# Substitutions in a minibinder against an archaeal dihydroneopterin aldolase/epimerase domain-containing protein

Target sequence: MDTAEFESQLLQKVGFSLTTLQLRNYIVDMEIGVLEEEQGVTQRIRFDVDIFISGASVPDEDEIDRVLDYDFIRSKINEKVRGVRTNLLESLVGDLIDSLLIPFEAVAASVTATKLDIYDDGSEIGCKMMRLSD

Starting binder, 94 residues: GDEALLEAVKDLFEEAEELVKADPDDEILEQVPRALYYFVKNLEKYIANPGDPRIRLEFELFLPHFLSKFAKYAKNNEKVRELFEKFLEAMAAN

A model of the two together, with the target as the first chain:
């Protein structure tokens, strides 16, 4: 599903109030990848994440236990980092999206995971996945 | 009516909080109190704005999504299923 199709389907699922919880530039050291030089060592992975929430998600009480915790996204990433080694970025991103869509209020999620250390010249390579909750 | 449903779901929210306290390691069950609070806020907005077609549409899109996730989690989690059945009874009565 490309970006335009994702946005079109998201608009069909939401009314006139949409909240996006965002995590930007969250960099962790983790093991991932199938290349020989990736085995037994960590590399820096940057996560950029959106969770799309529909409906009246804006709290009318300023209480942390009444809303989805802002640390929720970081917590789910950290669980994957501490878990079983993942070979493919696509698998990591797909599993993370599954976890991010657990909250009832989440109607969609978008995750980009970027390898920062794979090339000597500062170029980066990553995987972006966007998925609607169903 | 709708106000009776609102009160029933608020009562169910409190019941869900007690179940989470008794089983704090159940990751799915722990989602339910916040989900019921989220339902209450959507229903309150719907009740408060009876002439607004945009808010009506918003709730009409929200409700199937909410029910689908609740049902999905009730399938494989006995405590979530108990709460879902009570939620459905409250819906049917109102």
């Amino acid at each position: 599903m490309d970006t335009a199709e994702f946005e079109s389907q998201l608009l069909q699922k939401v009314g006139f109030s949409l909240t996006t919880l965002q995590l930007r530039n969250y960099i962790v050291d983790m093991e991932i990848g199938v290349l020989e030089e990736e085995q037994g060592v960590t590399q820096r992975i940057r996560f950029d994440v959106d969770i799309f929430i529909s409906g009246a998600s804006v709290p009318d009480e300023d209480e942390i236990d009444r809303v989805l915790d802002y640390d929720f996204i970081r917590s789910k990433i950290n669980e994957k980092v501490r878990g079983v080694r993942t070979n493919l970025l696509e698998s990591l991103v797909g599993d993370l999206i599954d976890s991010l869509l657990i909250p009832f209020e989440a109607v969609a999620a978008s995750v980009t995971a970027t390898k920062l250390d794979i090339y000597d010249d500062g170029s980066e390579i990553g995987c972006k996945m966007m998925r609607l909750s169903d | 009516g709708d106000e009776a449903l609102l009160e029933a779901v608020k009562d169910l929210f409190e019941e869900a909080e007690e179940l989470v306290k008794a089983d704090p390691d159940d990751e799915i069950l722990e989602q339910v109190p916040r989900a019921l609070y989220y339902f209450v806020k959507n229903l309150e907005k719907y009740i408060a704005n009876p002439g607004d077609p945009r808010i009506r549409l918003e709730f009409e899109l929200f409700l199937p999504h909410f029910l689908s996730k609740f049902a999905k989690y009730a399938k494989n989690n006995e405590k979530v299923r108990e709460l879902f059945e009570k939620f459905l009874e409250a819906m049917a009565a109102n």

The site on the target consisted largely of loops. One stretch ran from Leu101 to Val107, with an aromatic ring at Phe104 and an acid at Glu105. Nearby lay Ala56 to Asp60, Asp65 to Leu68, Lys13 to Phe16, and the chain's last residues. The binder faced this surface mainly with its second and third helices.

All structures and outcomes here came from model predictions, and none from experiment. Each candidate was compared with the parent sequence, the best design up to that point.

## 1. Binder position 21

Glutamate in place of Lys21 left predicted binding about the same. Neither side chain made steady contact with the target from this spot on the first helix, which probably explained why reversing the charge mattered little. The parent sequence was kept.

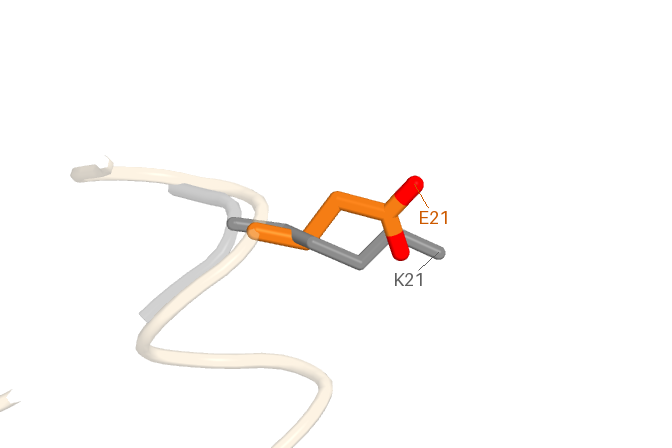
Glutamate in place of Lys21, with the old side chain gray and the new one orange; target residues, blue in these close-ups, are too distant to appear here. Dashes in these pictures mark polar contacts in a single prediction; the text counts only contacts that most of the models share.

## 2. Binder positions 58, 65 and 70

With serine in place of Glu58, methionine in place of His65 and serine in place of Phe70, the candidate performed about as well as its parent in silico. All three lay on the third helix. Ser58 gave up packing on target Gly55 and only grazed Phe16 and Ala56. Met65 lost the histidine's hydrogen bond to the backbone of target Phe104, but still touched Val107 and added Ser54. Ser70 lost the contact with target Phe104, while binder Tyr38 gained one. Losses and gains may have balanced, and the substitutions were not retained.

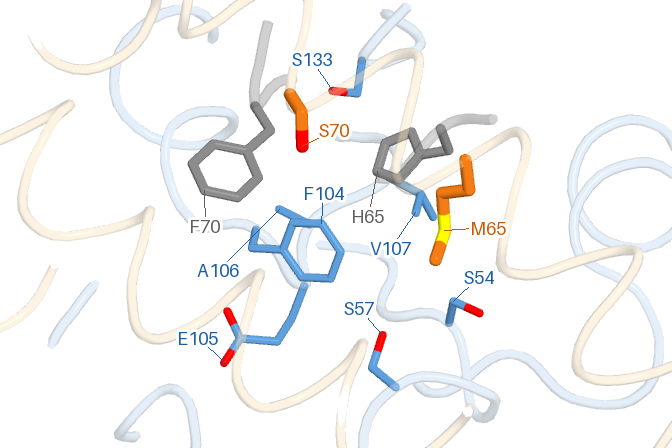
Methionine in place of His65 and serine in place of Phe70, with target residues including Ser54, Phe104 and Val107.

## 3. Binder position 31

Alanine in place of Gln31 gave a better predicted binder. On the second helix, glutamine had packed against target Ile102 and Phe104, whereas alanine touched only Phe104. Elsewhere, binder Leu57 met target Phe16, binder Phe62 met target Ala56, and binder Tyr38 hydrogen-bonded to the backbone of target Ser57. A methyl group probably suited this hydrophobic spot better than a long polar amide, letting the helices settle. This candidate became the parent sequence.

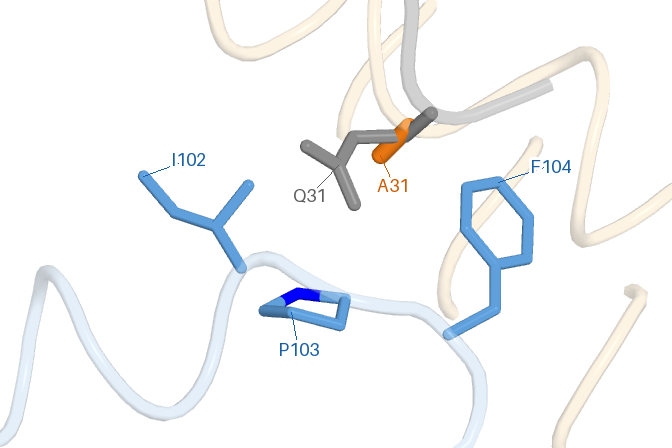
Alanine in place of Gln31, beside target Ile102, Pro103 and Phe104.

## 4. Binder positions 17, 35 and 73

Leucine in place of Glu17, methionine in place of Ala35 and phenylalanine in place of Tyr73 were together predicted to impair binding severely. Leu17 lost the salt bridge to target Arg66. Phe73, lacking a hydroxyl, lost the hydrogen bonds to the backbone of target Leu101 and Ile102, and no longer packed on Phe104. Met35 still touched that ring, but binder Ala31 and Val32 came away from it, suggesting crowding. The blame could not be assigned to one substitution, and all were dropped.

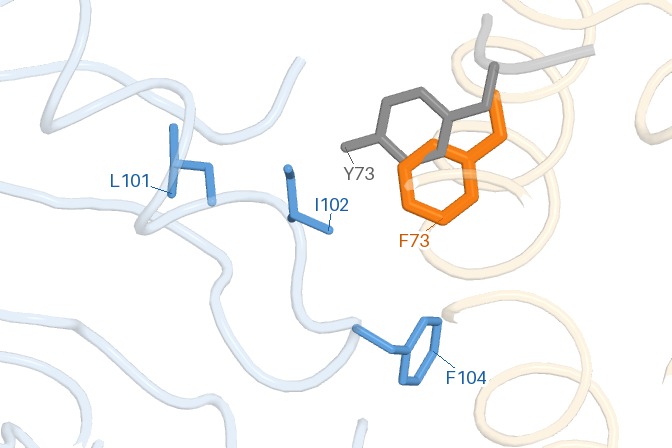
Phenylalanine in place of Tyr73, with target Leu101, Ile102 and Phe104.

## 5. Binder positions 35, 38 and 69

The candidate with valine in place of Ala35, glutamine in place of Tyr38 and methionine in place of Lys69 underperformed badly in silico. Its position on the target was too uncertain for new contacts to be read. In the parent, Ala35 had touched target Phe104, Tyr38 had packed on Ser57 and Glu105, and Lys69 had hydrogen-bonded to the backbone of Leu101, Pro103 and Ala106. Methionine could not supply those bonds, although any of the substitutions might have contributed. The parent sequence stood.

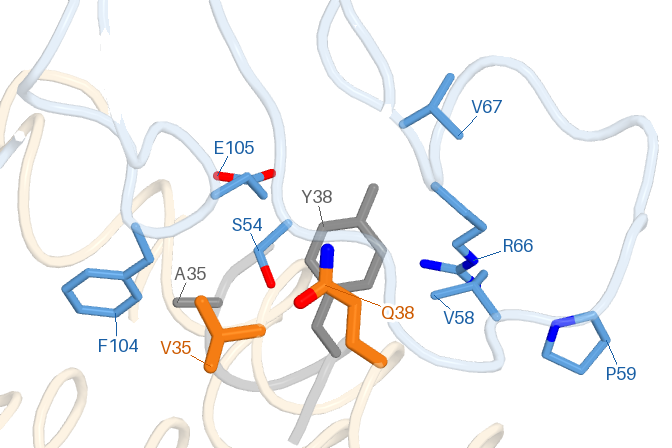
Glutamine in place of Tyr38 and valine in place of Ala35, with target residues including Arg66, Phe104 and Glu105.

## 6. Binder position 33

Arginine in place of Pro33 was predicted to improve binding. The proline had made no steady contact, and the arginine just brushed target Asp65. Binder Ser68 gained a hydrogen bond to the backbone of target Asp134, while binder Phe13, Glu17 and Arg34 lost contact with target Arg66. These shifts did not clearly explain the gain. Removing a proline may have steadied the second helix, and a positive charge may have suited the nearby aspartate. Arg33 was carried forward.

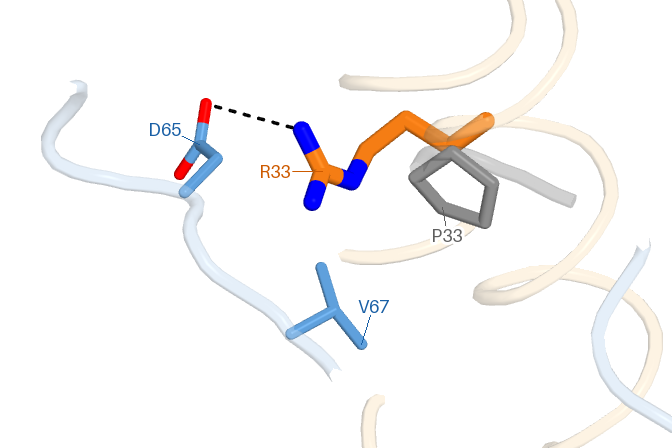
Arginine in place of Pro33, near target Asp65 and Val67.

## 7. Binder position 66

Aspartate in place of Phe66 made a poorer predicted binder. Both side chains touched target Phe104, but the substitution exchanged an aromatic partner for a carboxylate, which is costly to shield from water against a hydrophobic ring. That mismatch was the likely cause, and binder Asn42 also lost its packing on target Ala56. Phe66 was kept.

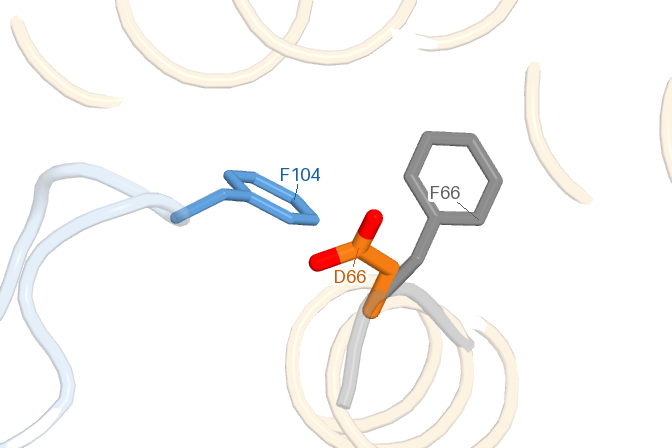
Aspartate in place of binder Phe66, beside target Phe104.

## 8. Binder position 69

With aspartate in place of Lys69, the candidate underperformed its parent by a wide margin in silico. From the third helix, the lysine had hydrogen-bonded to the backbone of target Leu101, Pro103 and Ala106, and to Ser133. Aspartate kept only the packing on Phe104, from which binder Ala31 and Val32 withdrew. Backbone carbonyl oxygens favor a hydrogen-bond donor, and a short, negative side chain presumably could neither reach nor satisfy them. The substitution was discarded.

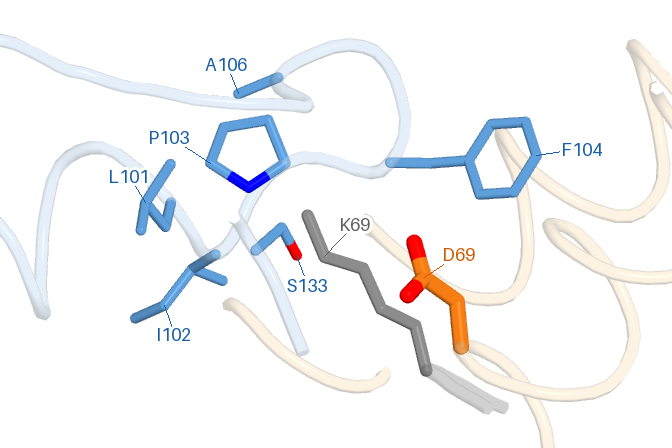
Aspartate in place of Lys69, with target Leu101 to Phe104, Ala106 and Ser133.

## 9. Binder positions 1, 28 and 38

Serine in place of Gly1, leucine in place of Ile28 and histidine in place of Tyr38 yielded a candidate that outperformed its parent in silico. Position 1 made no steady contact, and position 28 only grazed target Ile102, both before and after. His38 preserved the packing on target Ser57 and Glu105 and added a hydrogen bond to Glu105. Binder Phe13 and Glu17 regained target Arg66, and binder Arg33 bonded to the backbone of target Asp65. The histidine's new bond was a plausible contributor, but its effect was not isolated. All three substitutions entered the parent sequence.

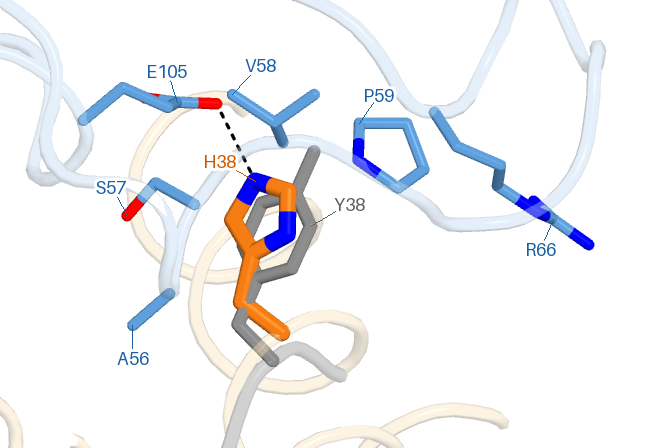
Histidine in place of Tyr38, with target Ala56 to Pro59, Arg66 and Glu105.

## 10. Binder position 13

Leucine in place of Phe13 produced an essentially equal predicted binder. The phenylalanine, on the first helix, had packed against target Arg66, while leucine made no steady contact. That packing therefore seemed dispensable. The parent sequence was unchanged.

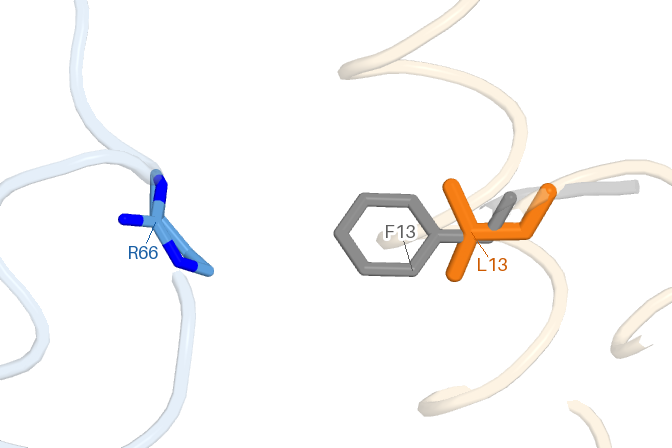
Leucine in place of Phe13, near target Arg66.

## 11. Binder position 45

Phenylalanine in place of Lys45 was predicted to impair binding. The lysine, on the second helix, had formed a salt bridge with target Asp60. The ring instead packed on target Ser57, Val58 and Pro59, and binder Phe13 and Glu17 lost Arg66. The added packing apparently did not make up for the lost charge pairing, so Lys45 stayed.

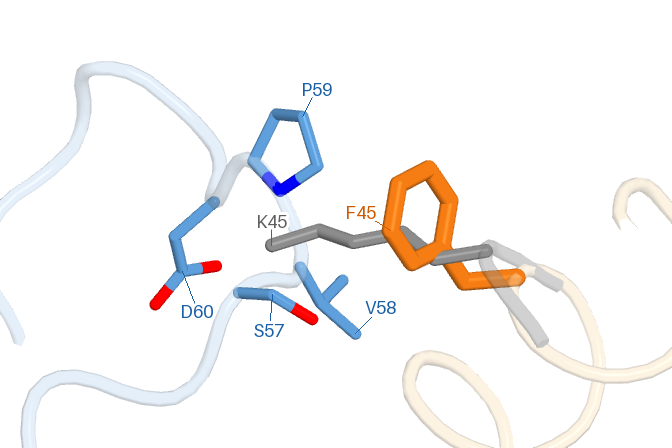
Phenylalanine in place of Lys45, along target Ser57, Val58, Pro59 and Asp60.

## 12. Binder position 34

Histidine in place of Arg34 gave a much poorer predicted binder. Arginine had packed against target Glu105 and formed a salt bridge with it. Histidine, shorter and mostly uncharged, lay against target Arg66 and Val67 instead, and the binder's Glu17 and Arg33 lost their bonds to that region. Pairing with Glu105 from here probably required both reach and positive charge. Arg34 was retained.

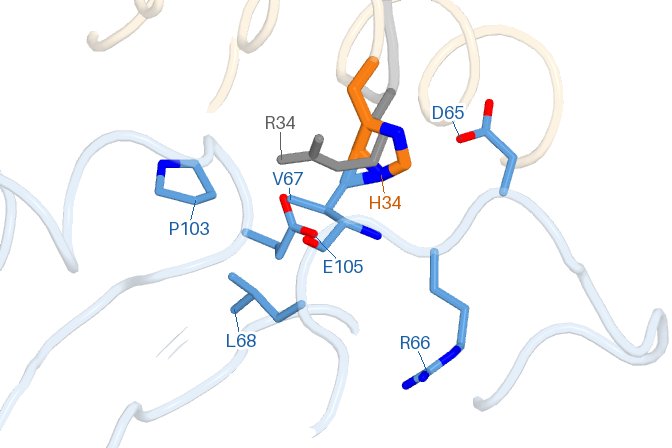
Histidine in place of Arg34, with target Asp65 to Leu68, Pro103 and Glu105.

## 13. Binder position 35

Leucine in place of Ala35 underperformed sharply in silico. Like alanine, it touched target Phe104. Binder His38 and Phe62 gained contact with the ring, but Ala31 and Val32 lost it, as they had in the candidate containing Met35. Although leucine was hydrophobic, its bulk probably kept the ring from nestling against the second helix. It was not adopted.

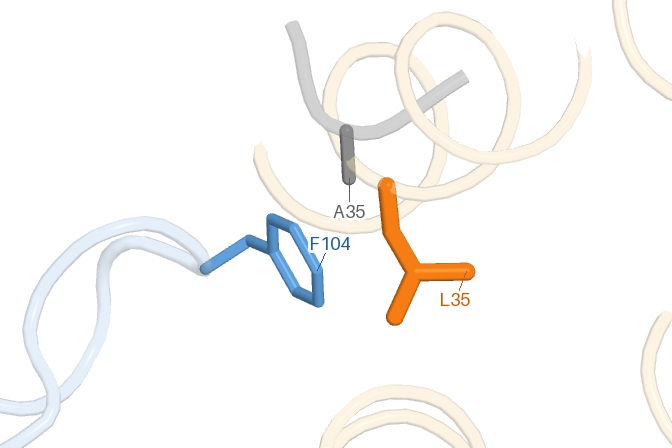
Leucine in place of Ala35, against target Phe104.

## 14. Binder position 31

Restoring glutamine in place of Ala31 was predicted to impair binding. Glutamine touched target Pro103 as well as Phe104, and binder Lys72 lost its salt bridge with target Asp134. As in candidate 3, the smaller residue fared better despite touching less of the target, again suggesting that close fit mattered here. Ala31 remained.

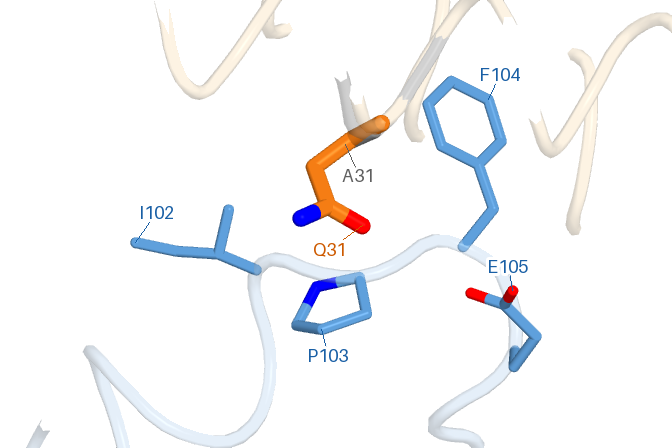
Glutamine in place of Ala31, beside target Ile102, Pro103, Phe104 and Glu105.

## 15. Binder position 35

With lysine in place of Ala35, the candidate was a far poorer predicted binder. No reliable placement on the target emerged, so its contacts were unknown. A long, charged side chain probably fitted badly where alanine had met target Phe104, consistent with the other larger residues tried here. The parent sequence was kept.

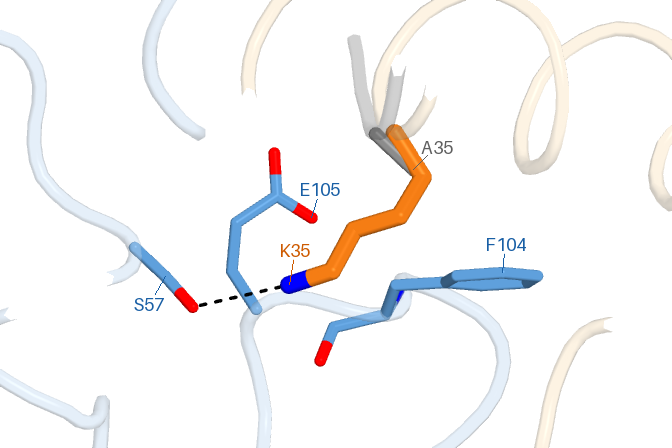
Lysine in place of Ala35, with target Ser57, Phe104 and Glu105.

## 16. Binder position 17

Tyrosine in place of Glu17 underperformed in silico. The glutamate had formed a salt bridge from the first helix to target Arg66. Tyrosine made no steady contact, and binder Phe13 also lost that arginine. The missing negative charge was the likeliest explanation, and the substitution was dropped.

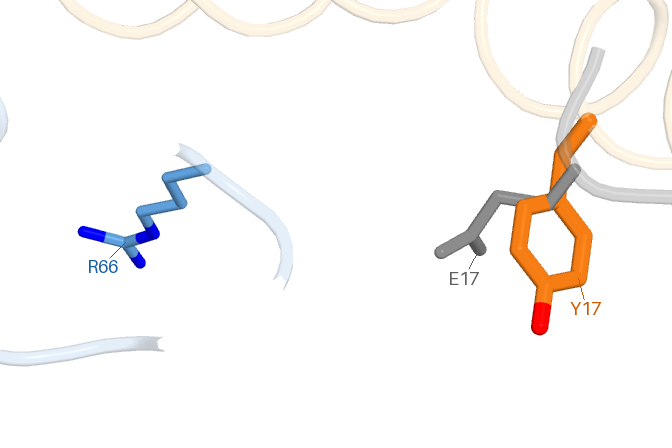
Tyrosine in place of binder Glu17, near target Arg66.

## 17. Binder position 17

Serine in place of Glu17 made a poorer predicted binder. It too lost the salt bridge to target Arg66, and binder Arg33 lost its backbone bond to target Asp65. Since small and large neutral residues both fell short, charge seemed more important than size, although candidate 6 had improved while losing this bridge. Glu17 stayed.

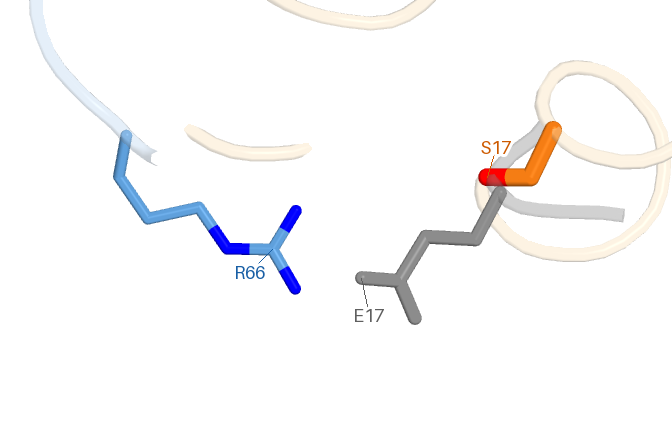
Serine in place of binder Glu17, near target Arg66.

## 18. Binder position 69

Proline in place of Lys69 was predicted to impair binding greatly. It still touched target Phe104 but made none of the lysine's hydrogen bonds, and binder His65 lost target Phe104 and Val107. Proline may also have distorted the third helix. Like methionine and aspartate, it lacked a side-chain donor for the target's backbone, the probable common defect. Lys69 was retained.

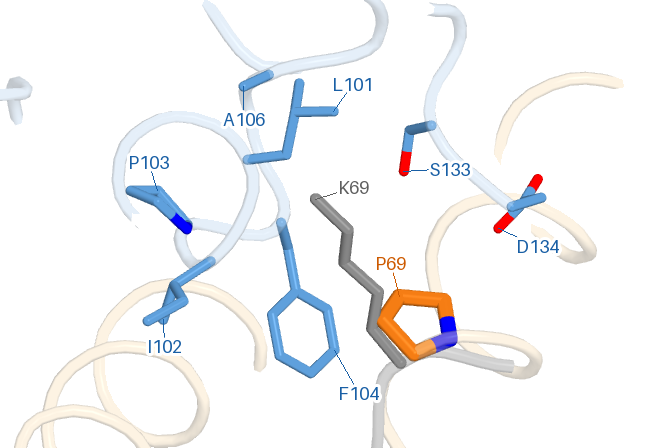
Proline in place of Lys69, with target Leu101 to Phe104, Ala106, Ser133 and Asp134.

## The resulting design

Candidate 9 was the best overall, a far better predicted binder than the starting design, with a confidently modelled interface. It carried the new residues Ser1, Leu28, Ala31, Arg33 and His38.

Final sequence: SDEALLEAVKDLFEEAEELVKADPDDELLEAVRRALYHFVKNLEKYIANPGDPRIRLEFELFLPHFLSKFAKYAKNNEKVRELFEKFLEAMAAN

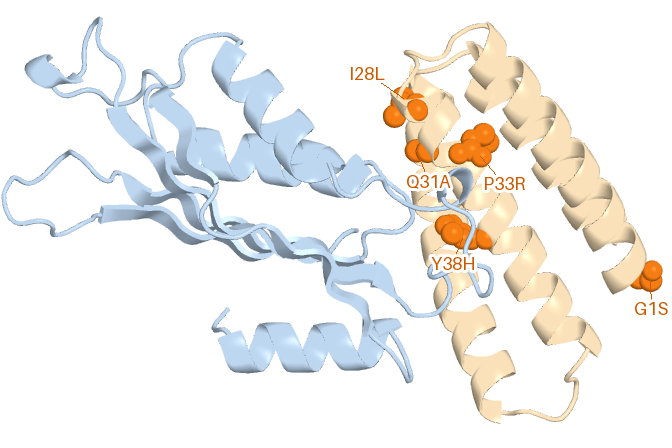
The final complex, with the target pale blue, the binder pale orange and the side chains that differ from the start as orange spheres.

## What the predictions favored against this target

The predictions favored a snug hydrophobic seat for target Phe104, with alanine at binder positions 31 and 35 and an aromatic ring at 66. Around it, they favored lysine at 69 to bond with the target loop's backbone, and arginine at 34 to pair with target Glu105. Lysine at 45 opposite target Asp60, glutamate at 17 opposite target Arg66, and arginine rather than proline at 33 were also preferred. Binder His38 and Tyr73 supplied further hydrogen bonds, though neither was tested alone.

Binder positions 13 and 21 tolerated the changes tried, as did 58, 65 and 70 as a group. The predictions argued against extra bulk at 31 or 35, an acid at 66, removing the donor at 69, and trading the salt bridges at 17, 34 or 45 for neutral side chains, even ones that added packing.